The target is a DUF2914 domain-containing protein from Terrabacteria group bacterium ANGP1, and the sequence used may cover just one domain. Its binding site is built mainly from beta strands, bordered by loops and a short helical stretch. The binder is a 63-residue miniprotein. Nothing here was measured at the bench: every structure and every effect on binding is a computed prediction.

Target sequence: MAKRFDRSLMAGLVLGALIAASSAPPAVARELPLILITLTSPVSRGHDARVAVRTAPGTQCMLLFHYQAGATAKNLAMPKRADDKGRVSWRWRVDPHAVPGSWPIVVHCTDEFKGSVEQRRLEMPFVVR

Starting binder: DILSKFTDEELEYLKGEKRLMRIMLEGENKEAIAEGKDNPYTEEDLEKMFQKYVEQRLKEKNQ

The two are predicted to dock like this:
Amino acid sequence: MAKRFDRSLMAGLVLGALIAASSAPPAVARELPLILITLTSPVSRGHDARVAVRTAPGTQCMLLFHYQAGATAKNLAMPKRADDKGRVSWRWRVDPHAVPGSWPIVVHCTDEFKGSVEQRRLEMPFVVR
Amino acid sequence: DILSKFTDEELEYLKGEKRLMRIMLEGENKEAIAEGKDNPYTEEDLEKMFQKYVEQRLKEKNQ
């Protein structure tokens, strides 16, 4: 109501203020990039797997995956900051008791940029043999 | 206490890092709930992850 046809938009729509608000380039509107570089899949139990991604430099990322080993298991990778070229990677040995199958693996990255939190996640199938 | 080995400025930085970790885990829980699943991550998971991160930072500090 007042916000949609805000009289302050018309009265506070001093043309300069509205123009500045509406004409300002969205310098920070860009989504946080998150691109898969490599993923070791399929992979045999007991063998090493690796995932590598590229994002914005210095961004905090986490590798998260869920698979069943025994009753239940969750494996969380330590969070890492992407390097100066926006690269981050994790390497781990697949549990020799993991249940074979296609399990979700997630890379989740977040950064604070100009007072706002930007997030991007990449979910991929991780095939364990 | 491992946190006592950091300056106040370093502790403020680590607090910011933990906040981002929490945001990411809460985001993952929301995705799971939207799919009709239980929350995959608890506060205990966050604390364990943060503790490992702090240990790594202390190791790097003492090099």

The binder lays its first helix across the strands. Along that helix, Leu20, Met21, Ile23, Met24 and Leu25 supply nonpolar contacts, while Glu17, Arg19 and Glu28 pair with the target's Arg81, Glu112 and Arg121, respectively. A connecting loop and the second helix also reach the target. Each mutant is compared with the reference, the best design up to that point, which is initially the starting binder.

The first mutant combines Y13L and L20I in the first helix, and predicted binding is much weaker. Tyr13 only grazes the target's Arg81, and leucine makes no lasting contact. Ile20 still rests on the target's Gln60 and Thr110, as Leu20 does, but the binder's Ile23 loses the target's Val117. Isoleucine branches closer to the backbone and may fit differently, although either change could be responsible.

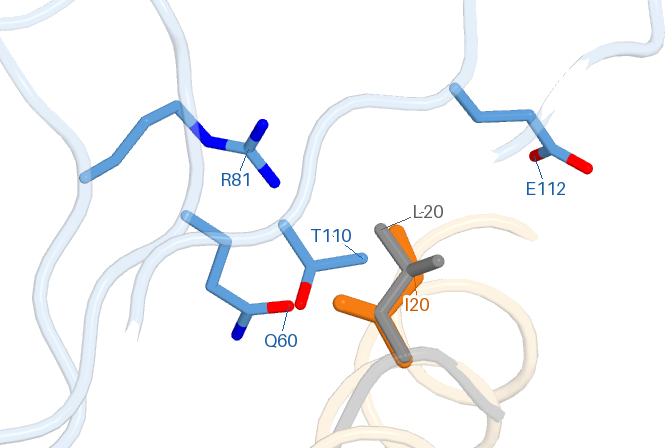
Close-up of L20I near Gln60, Arg81, Thr110 and Glu112, with the old side chain in gray, the new one in orange and target residues in blue. In every panel, a dashed line is a polar contact in that particular model; some don't hold up in repeat predictions, and the text doesn't count them.

L20K, made alone, also weakens predicted binding greatly. Lysine keeps the contact with the target's Gln60 but trades Thr110 for Glu112, and its positive charge lies near Arg81. Repulsion and poorer nonpolar packing are both plausible costs.

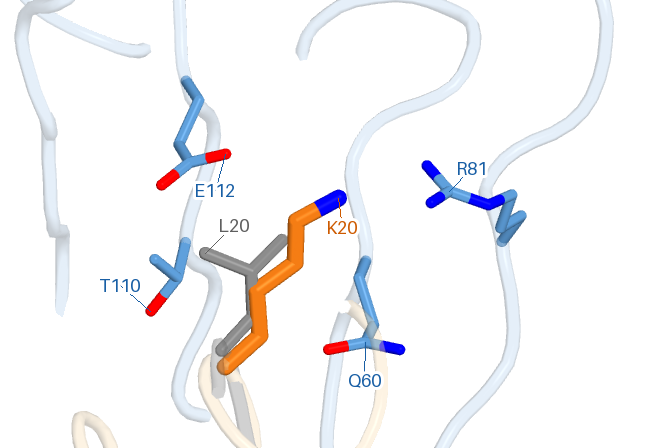
L20K beside the target's Gln60, Arg81, Thr110 and Glu112.

With L25W, further along the helix, predicted binding is weaker. Tryptophan lies against the target's Met62 just as leucine does, while the binder's Glu28 shifts its packing from the target's His108 to Arg121. The large ring gains no new partner and may disturb its neighbors.

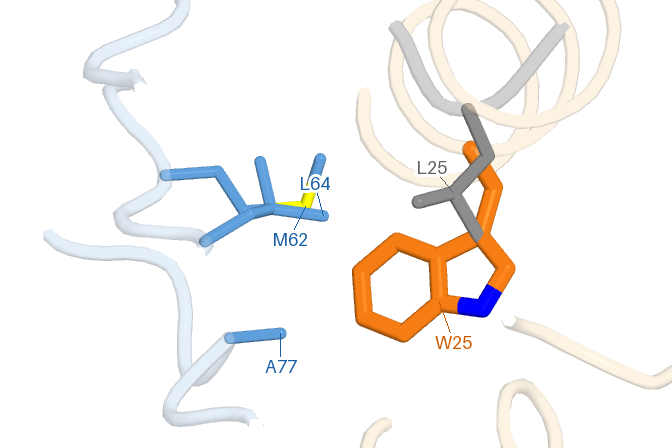
L25W with the target's Met62, Leu64 and Ala77.

Pairing I23L with E31Y leaves predicted binding about the same. Leu23 retains the target's Val117 but gives up Gln119, and Tyr31 leans on the target's Arg121 as the glutamate does. These first-helix positions seem to allow some variation, at least together. The reference is unchanged.

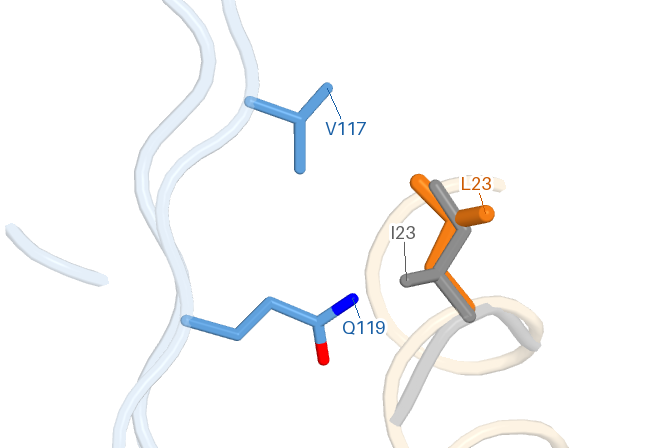
I23L next to the target's Val117 and Gln119.

R19H gives weaker predicted binding. Arg19 forms a salt bridge with the target's Glu112, which histidine hardly reaches. Histidine is shorter and mostly uncharged at neutral pH, so the lost ion pair is the likely explanation.

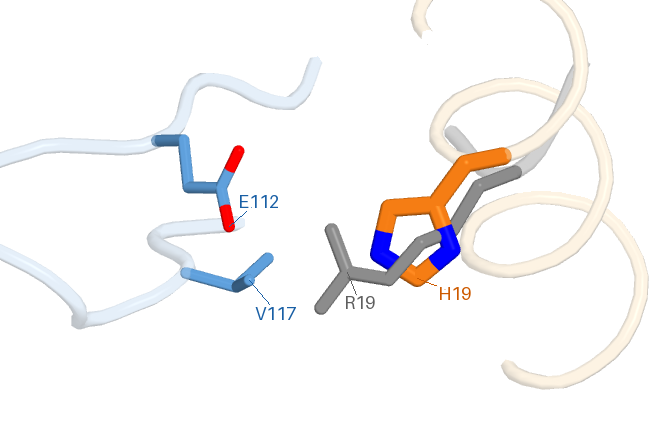
R19H with the target's Glu112 and Val117.

For E28K, predicted binding is far weaker. Glu28 packs against the target's Leu64 and His108, hydrogen bonds to His108 and forms the salt bridge with Arg121. The mutant cannot be placed reliably on the target, so its contacts are unknown. A positive side chain facing Arg121 would presumably turn attraction into repulsion.

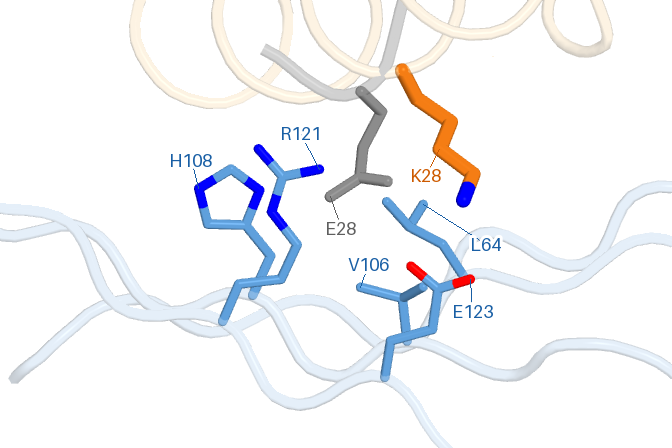
E28K among the target's Leu64, Val106, His108, Arg121 and Glu123.

The next mutant carries R19M and I23A, and its predicted binding is much weaker. Methionine cannot replace the salt bridge to the target's Glu112 and finds no stable partner. Alanine only brushes the target's Val117 and Gln119, which Ile23 packs against. An ion pair and a nonpolar contact fade together, so their costs cannot be separated.

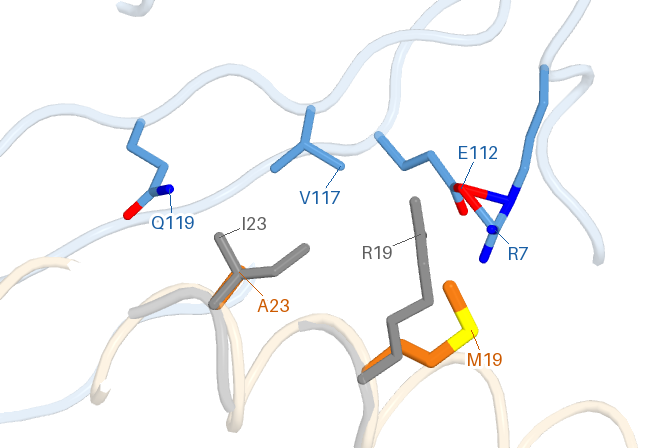
R19M and I23A with the target's Arg7, Glu112, Val117 and Gln119.

K48E, in the second helix, makes predicted binding stronger. Neither lysine nor glutamate holds a steady contact here, but new contacts appear elsewhere: the binder's Met21, Tyr41 and Asp45 meet the target's Met62, Lys74 and Leu76, respectively. Reversing the charge may make this region more hospitable to Lys74, though that is an inference. This mutant becomes the reference.

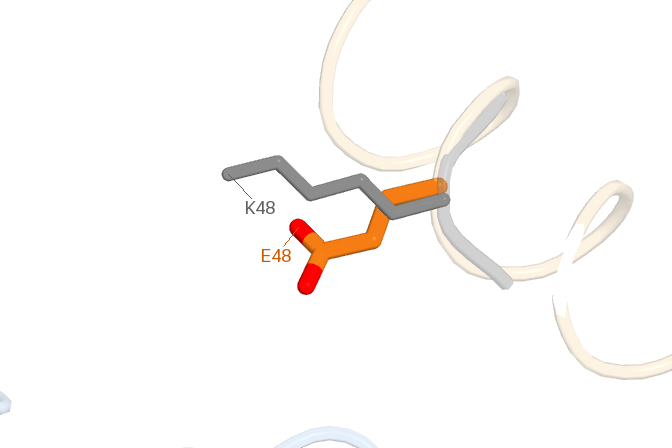
K48E, with no target residue near enough to be drawn.

When L20K is tried on this new reference, predicted binding is again far weaker. Leu20 here rests on the target's Thr110, and lysine touches both Thr110 and Gln60. The binder's Met21 loses a backbone hydrogen bond to Gln60, and its Tyr41 leaves the target's Leu64. No clash with Arg81 appears this time, which suggests that repulsion alone does not explain lysine's poor fit.

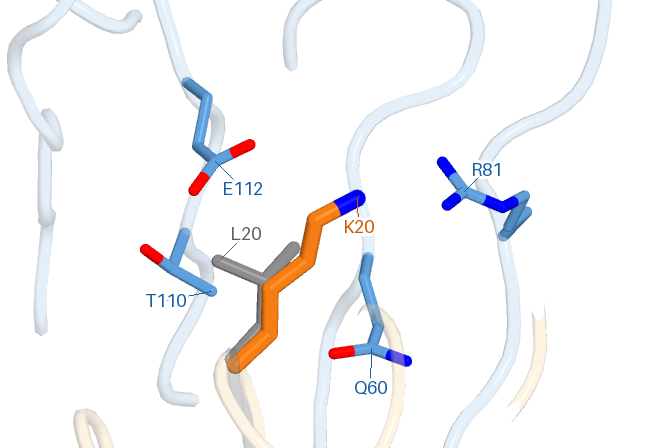
L20K near the target's Gln60, Arg81, Thr110 and Glu112.

L20M keeps the position nonpolar, and predicted binding is weaker. Methionine extends beyond the target's Thr110 to Gln60 and Asp111, but hydrogen bonds from the binder's Met21 to Gln60 and from its Tyr41 to the target's His66 disappear. Touching more residues is not the same as fitting better, and leucine's compact shape probably matters.

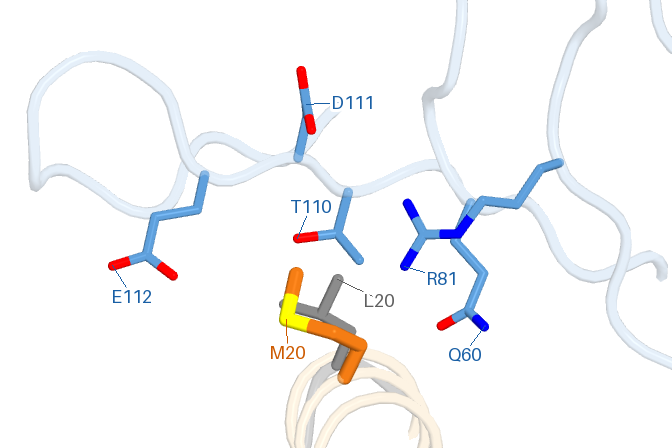
L20M with the target's Gln60, Arg81, Thr110, Asp111 and Glu112.

Together, P40L in the loop and M49I in the second helix yield stronger predicted binding. Pro40 has a backbone hydrogen bond to the target's Lys74, whereas Leu40 packs against His66. Ile49 keeps methionine's contacts with the target's Met62 and Pro79 and exchanges Leu76 for Ala77. Both new side chains offer nonpolar surface, and either could account for the gain. Both changes join the reference.

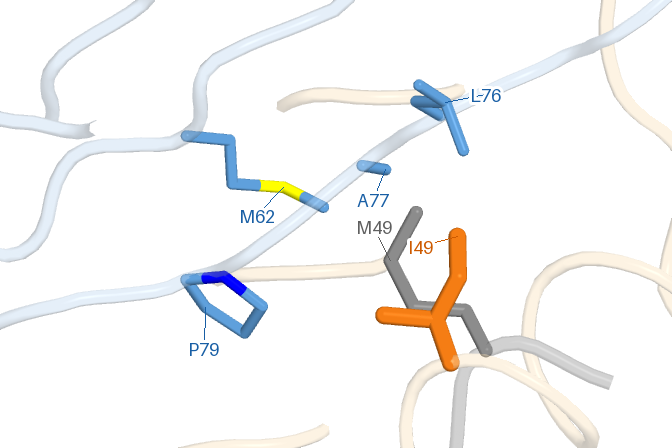
M49I among the target's Met62, Leu76, Ala77 and Pro79.

K52N makes little difference to predicted binding. Neither side chain at this second-helix position touches the target consistently, which fits the neutral result. The reference keeps Lys52.

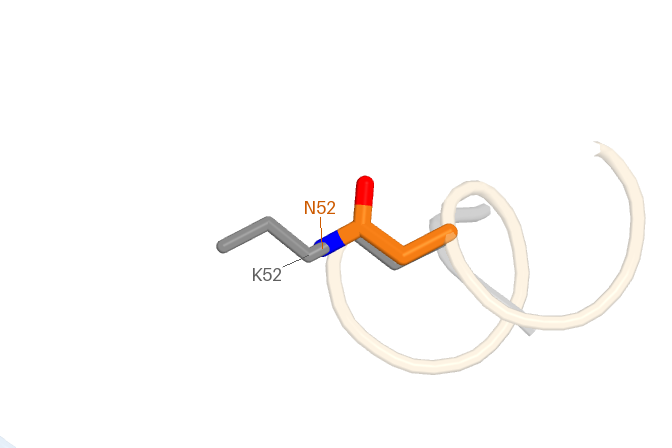
K52N, with no target residue within drawing range.

Combining E9H with L20H leads to weaker predicted binding. Position 9 of the first helix stays clear of the target with either residue. His20 keeps the target's Thr110 and adds a hydrogen bond to Glu112, but loses Gln60. The new bond may be a poor trade for leucine's packing, although a contribution from E9H cannot be excluded.

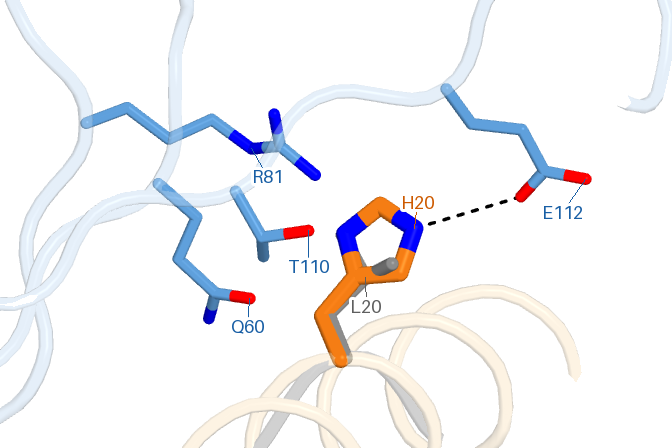
L20H near the target's Gln60, Arg81, Thr110 and Glu112, with the old binder superimposed on the new pose.

E28Q replaces an acid with its amide, and predicted binding is much weaker. Glutamine still packs on the target's Leu64 and adds Val106, but the hydrogen bond to His108 goes, and the salt bridge with Arg121 becomes a neutral hydrogen bond. The binder's Glu31 also loses a salt bridge to Arg121. Since glutamine is nearly the same size as glutamate, this result and E28K both point to a need for negative charge.

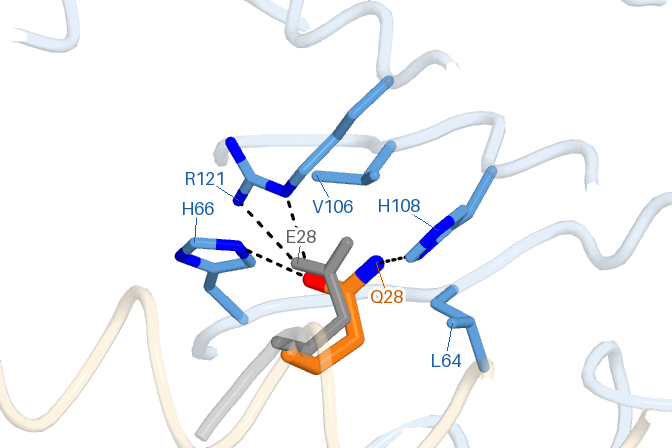
E28Q with the target's Leu64, His66, Val106, His108 and Arg121.

Predicted binding is stronger with R57K, in the second helix. Neither residue makes a lasting target contact, so there is no direct explanation. Elsewhere, the binder's Glu28 replaces its Tyr41 as hydrogen-bond partner to the target's His66. The binder's Ile49 moves from the target's Met62 and Pro79 to Met78, and Lys52 now lies against the target's Lys74. The change is carried forward into the reference.

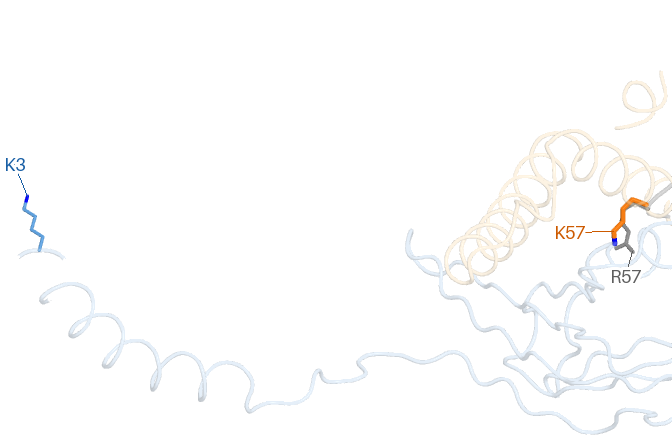
R57K with the target's Lys3.

A mutant with E17K and M24L shows far weaker predicted binding. In the reference, Glu17 hydrogen bonds to the target's Gln60 and pairs with Arg81, while Met24 nestles among Gln60, Met62, His108, Cys109 and Thr110. No trustworthy pose emerges for the mutant. Lysine might repel Arg81, and branched leucine might fit poorly where flexible methionine sits, but neither change is tested alone.

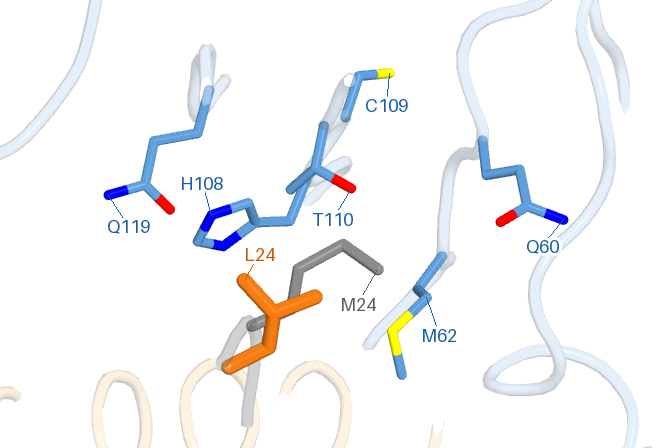
M24L among the target's Gln60, Met62, His108, Cys109, Thr110 and Gln119.

Y41I, in the loop, weakens predicted binding. Tyrosine packs against the target's Leu64, which the shorter isoleucine scarcely meets. The binder's Leu25 also loses Leu64, and its Glu28 loses the target's His66 and Val106, although a few contacts form elsewhere. The aromatic ring may help hold this part of the interface together.

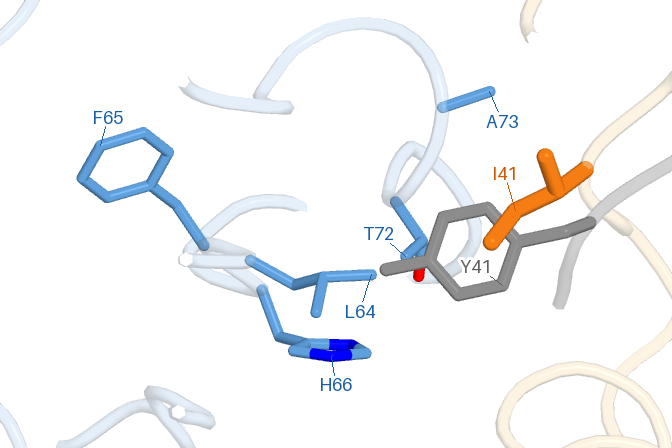
Y41I near the target's Leu64, Phe65, His66, Thr72 and Ala73.

With L25P, predicted binding is far weaker. Leu25 lies against the target's Met62 and Leu64, whereas the mutant has no dependable pose to inspect. Proline lacks the backbone NH needed for helical hydrogen bonding, so it probably distorts the helix that carries the main contacts.

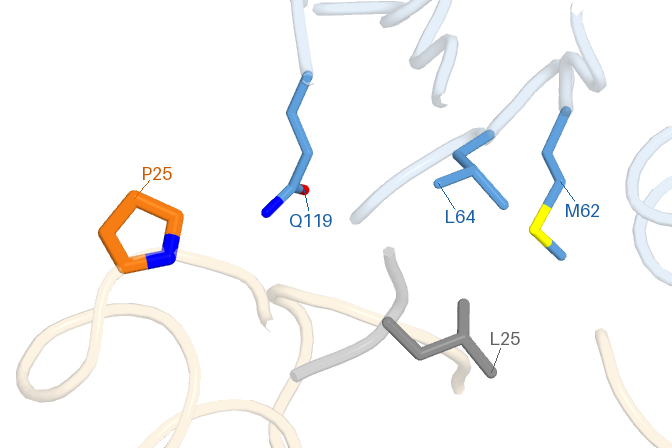
L25P with the target's Met62, Leu64 and Gln119, shown with the mutant superimposed on the earlier design's pose.

The best design overall is the reference carrying P40L, K48E, M49I and R57K. Its predicted binding is much stronger than that of the starting binder, and its interface is modelled with confidence.

Final binder: DILSKFTDEELEYLKGEKRLMRIMLEGENKEAIAEGKDNLYTEEDLEEIFQKYVEQKLKEKNQ

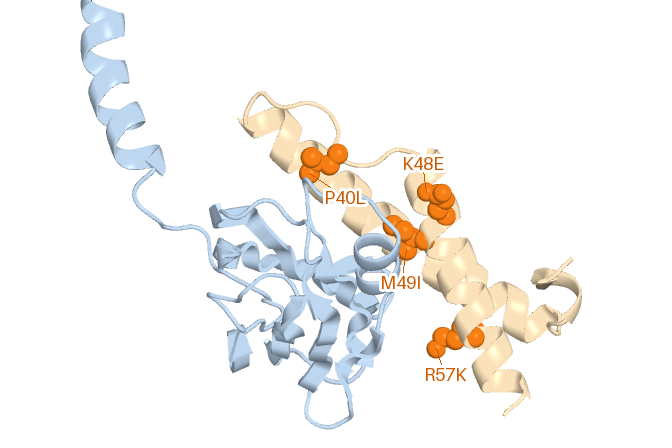
The whole final complex, with the target in pale blue, the binder in pale orange and side chains that differ from the start as orange spheres.

All the retained changes lie outside the first helix. In the final model, Glu48 forms a salt bridge with the target's Lys74, a contact absent when that change is first made. The binder's Lys37 hydrogen bonds to the target's Tyr67, and its Tyr53 rests on the target's Met78 and Pro79.

For this target, the predictions favor an intact first helix with closely fitted nonpolar side chains. Leucine is preferred at binder position 20, against the target's Gln60 and Thr110, and at position 25, against Met62 and Leu64. Met21 and Met24 complete this patch, and position 23 appears to suit isoleucine or leucine, though none of these three is varied alone. Around the patch, the predictions favor complementary charges: glutamate at position 28 for the target's Arg121 and His108, arginine at 19 for Glu112 and, less certainly, glutamate at 17 for Arg81.

In the binder's loop and second helix, they favor aromatic Tyr41 against the target's Leu64, the combination of Leu40 and Ile49, an acidic residue at 48 near the target's Lys74 and, for reasons the contacts leave unclear, lysine at 57. They disfavor losing the charge at 19 or 28, placing a longer or polar side chain at 20, shrinking Tyr41, and putting tryptophan or proline at 25.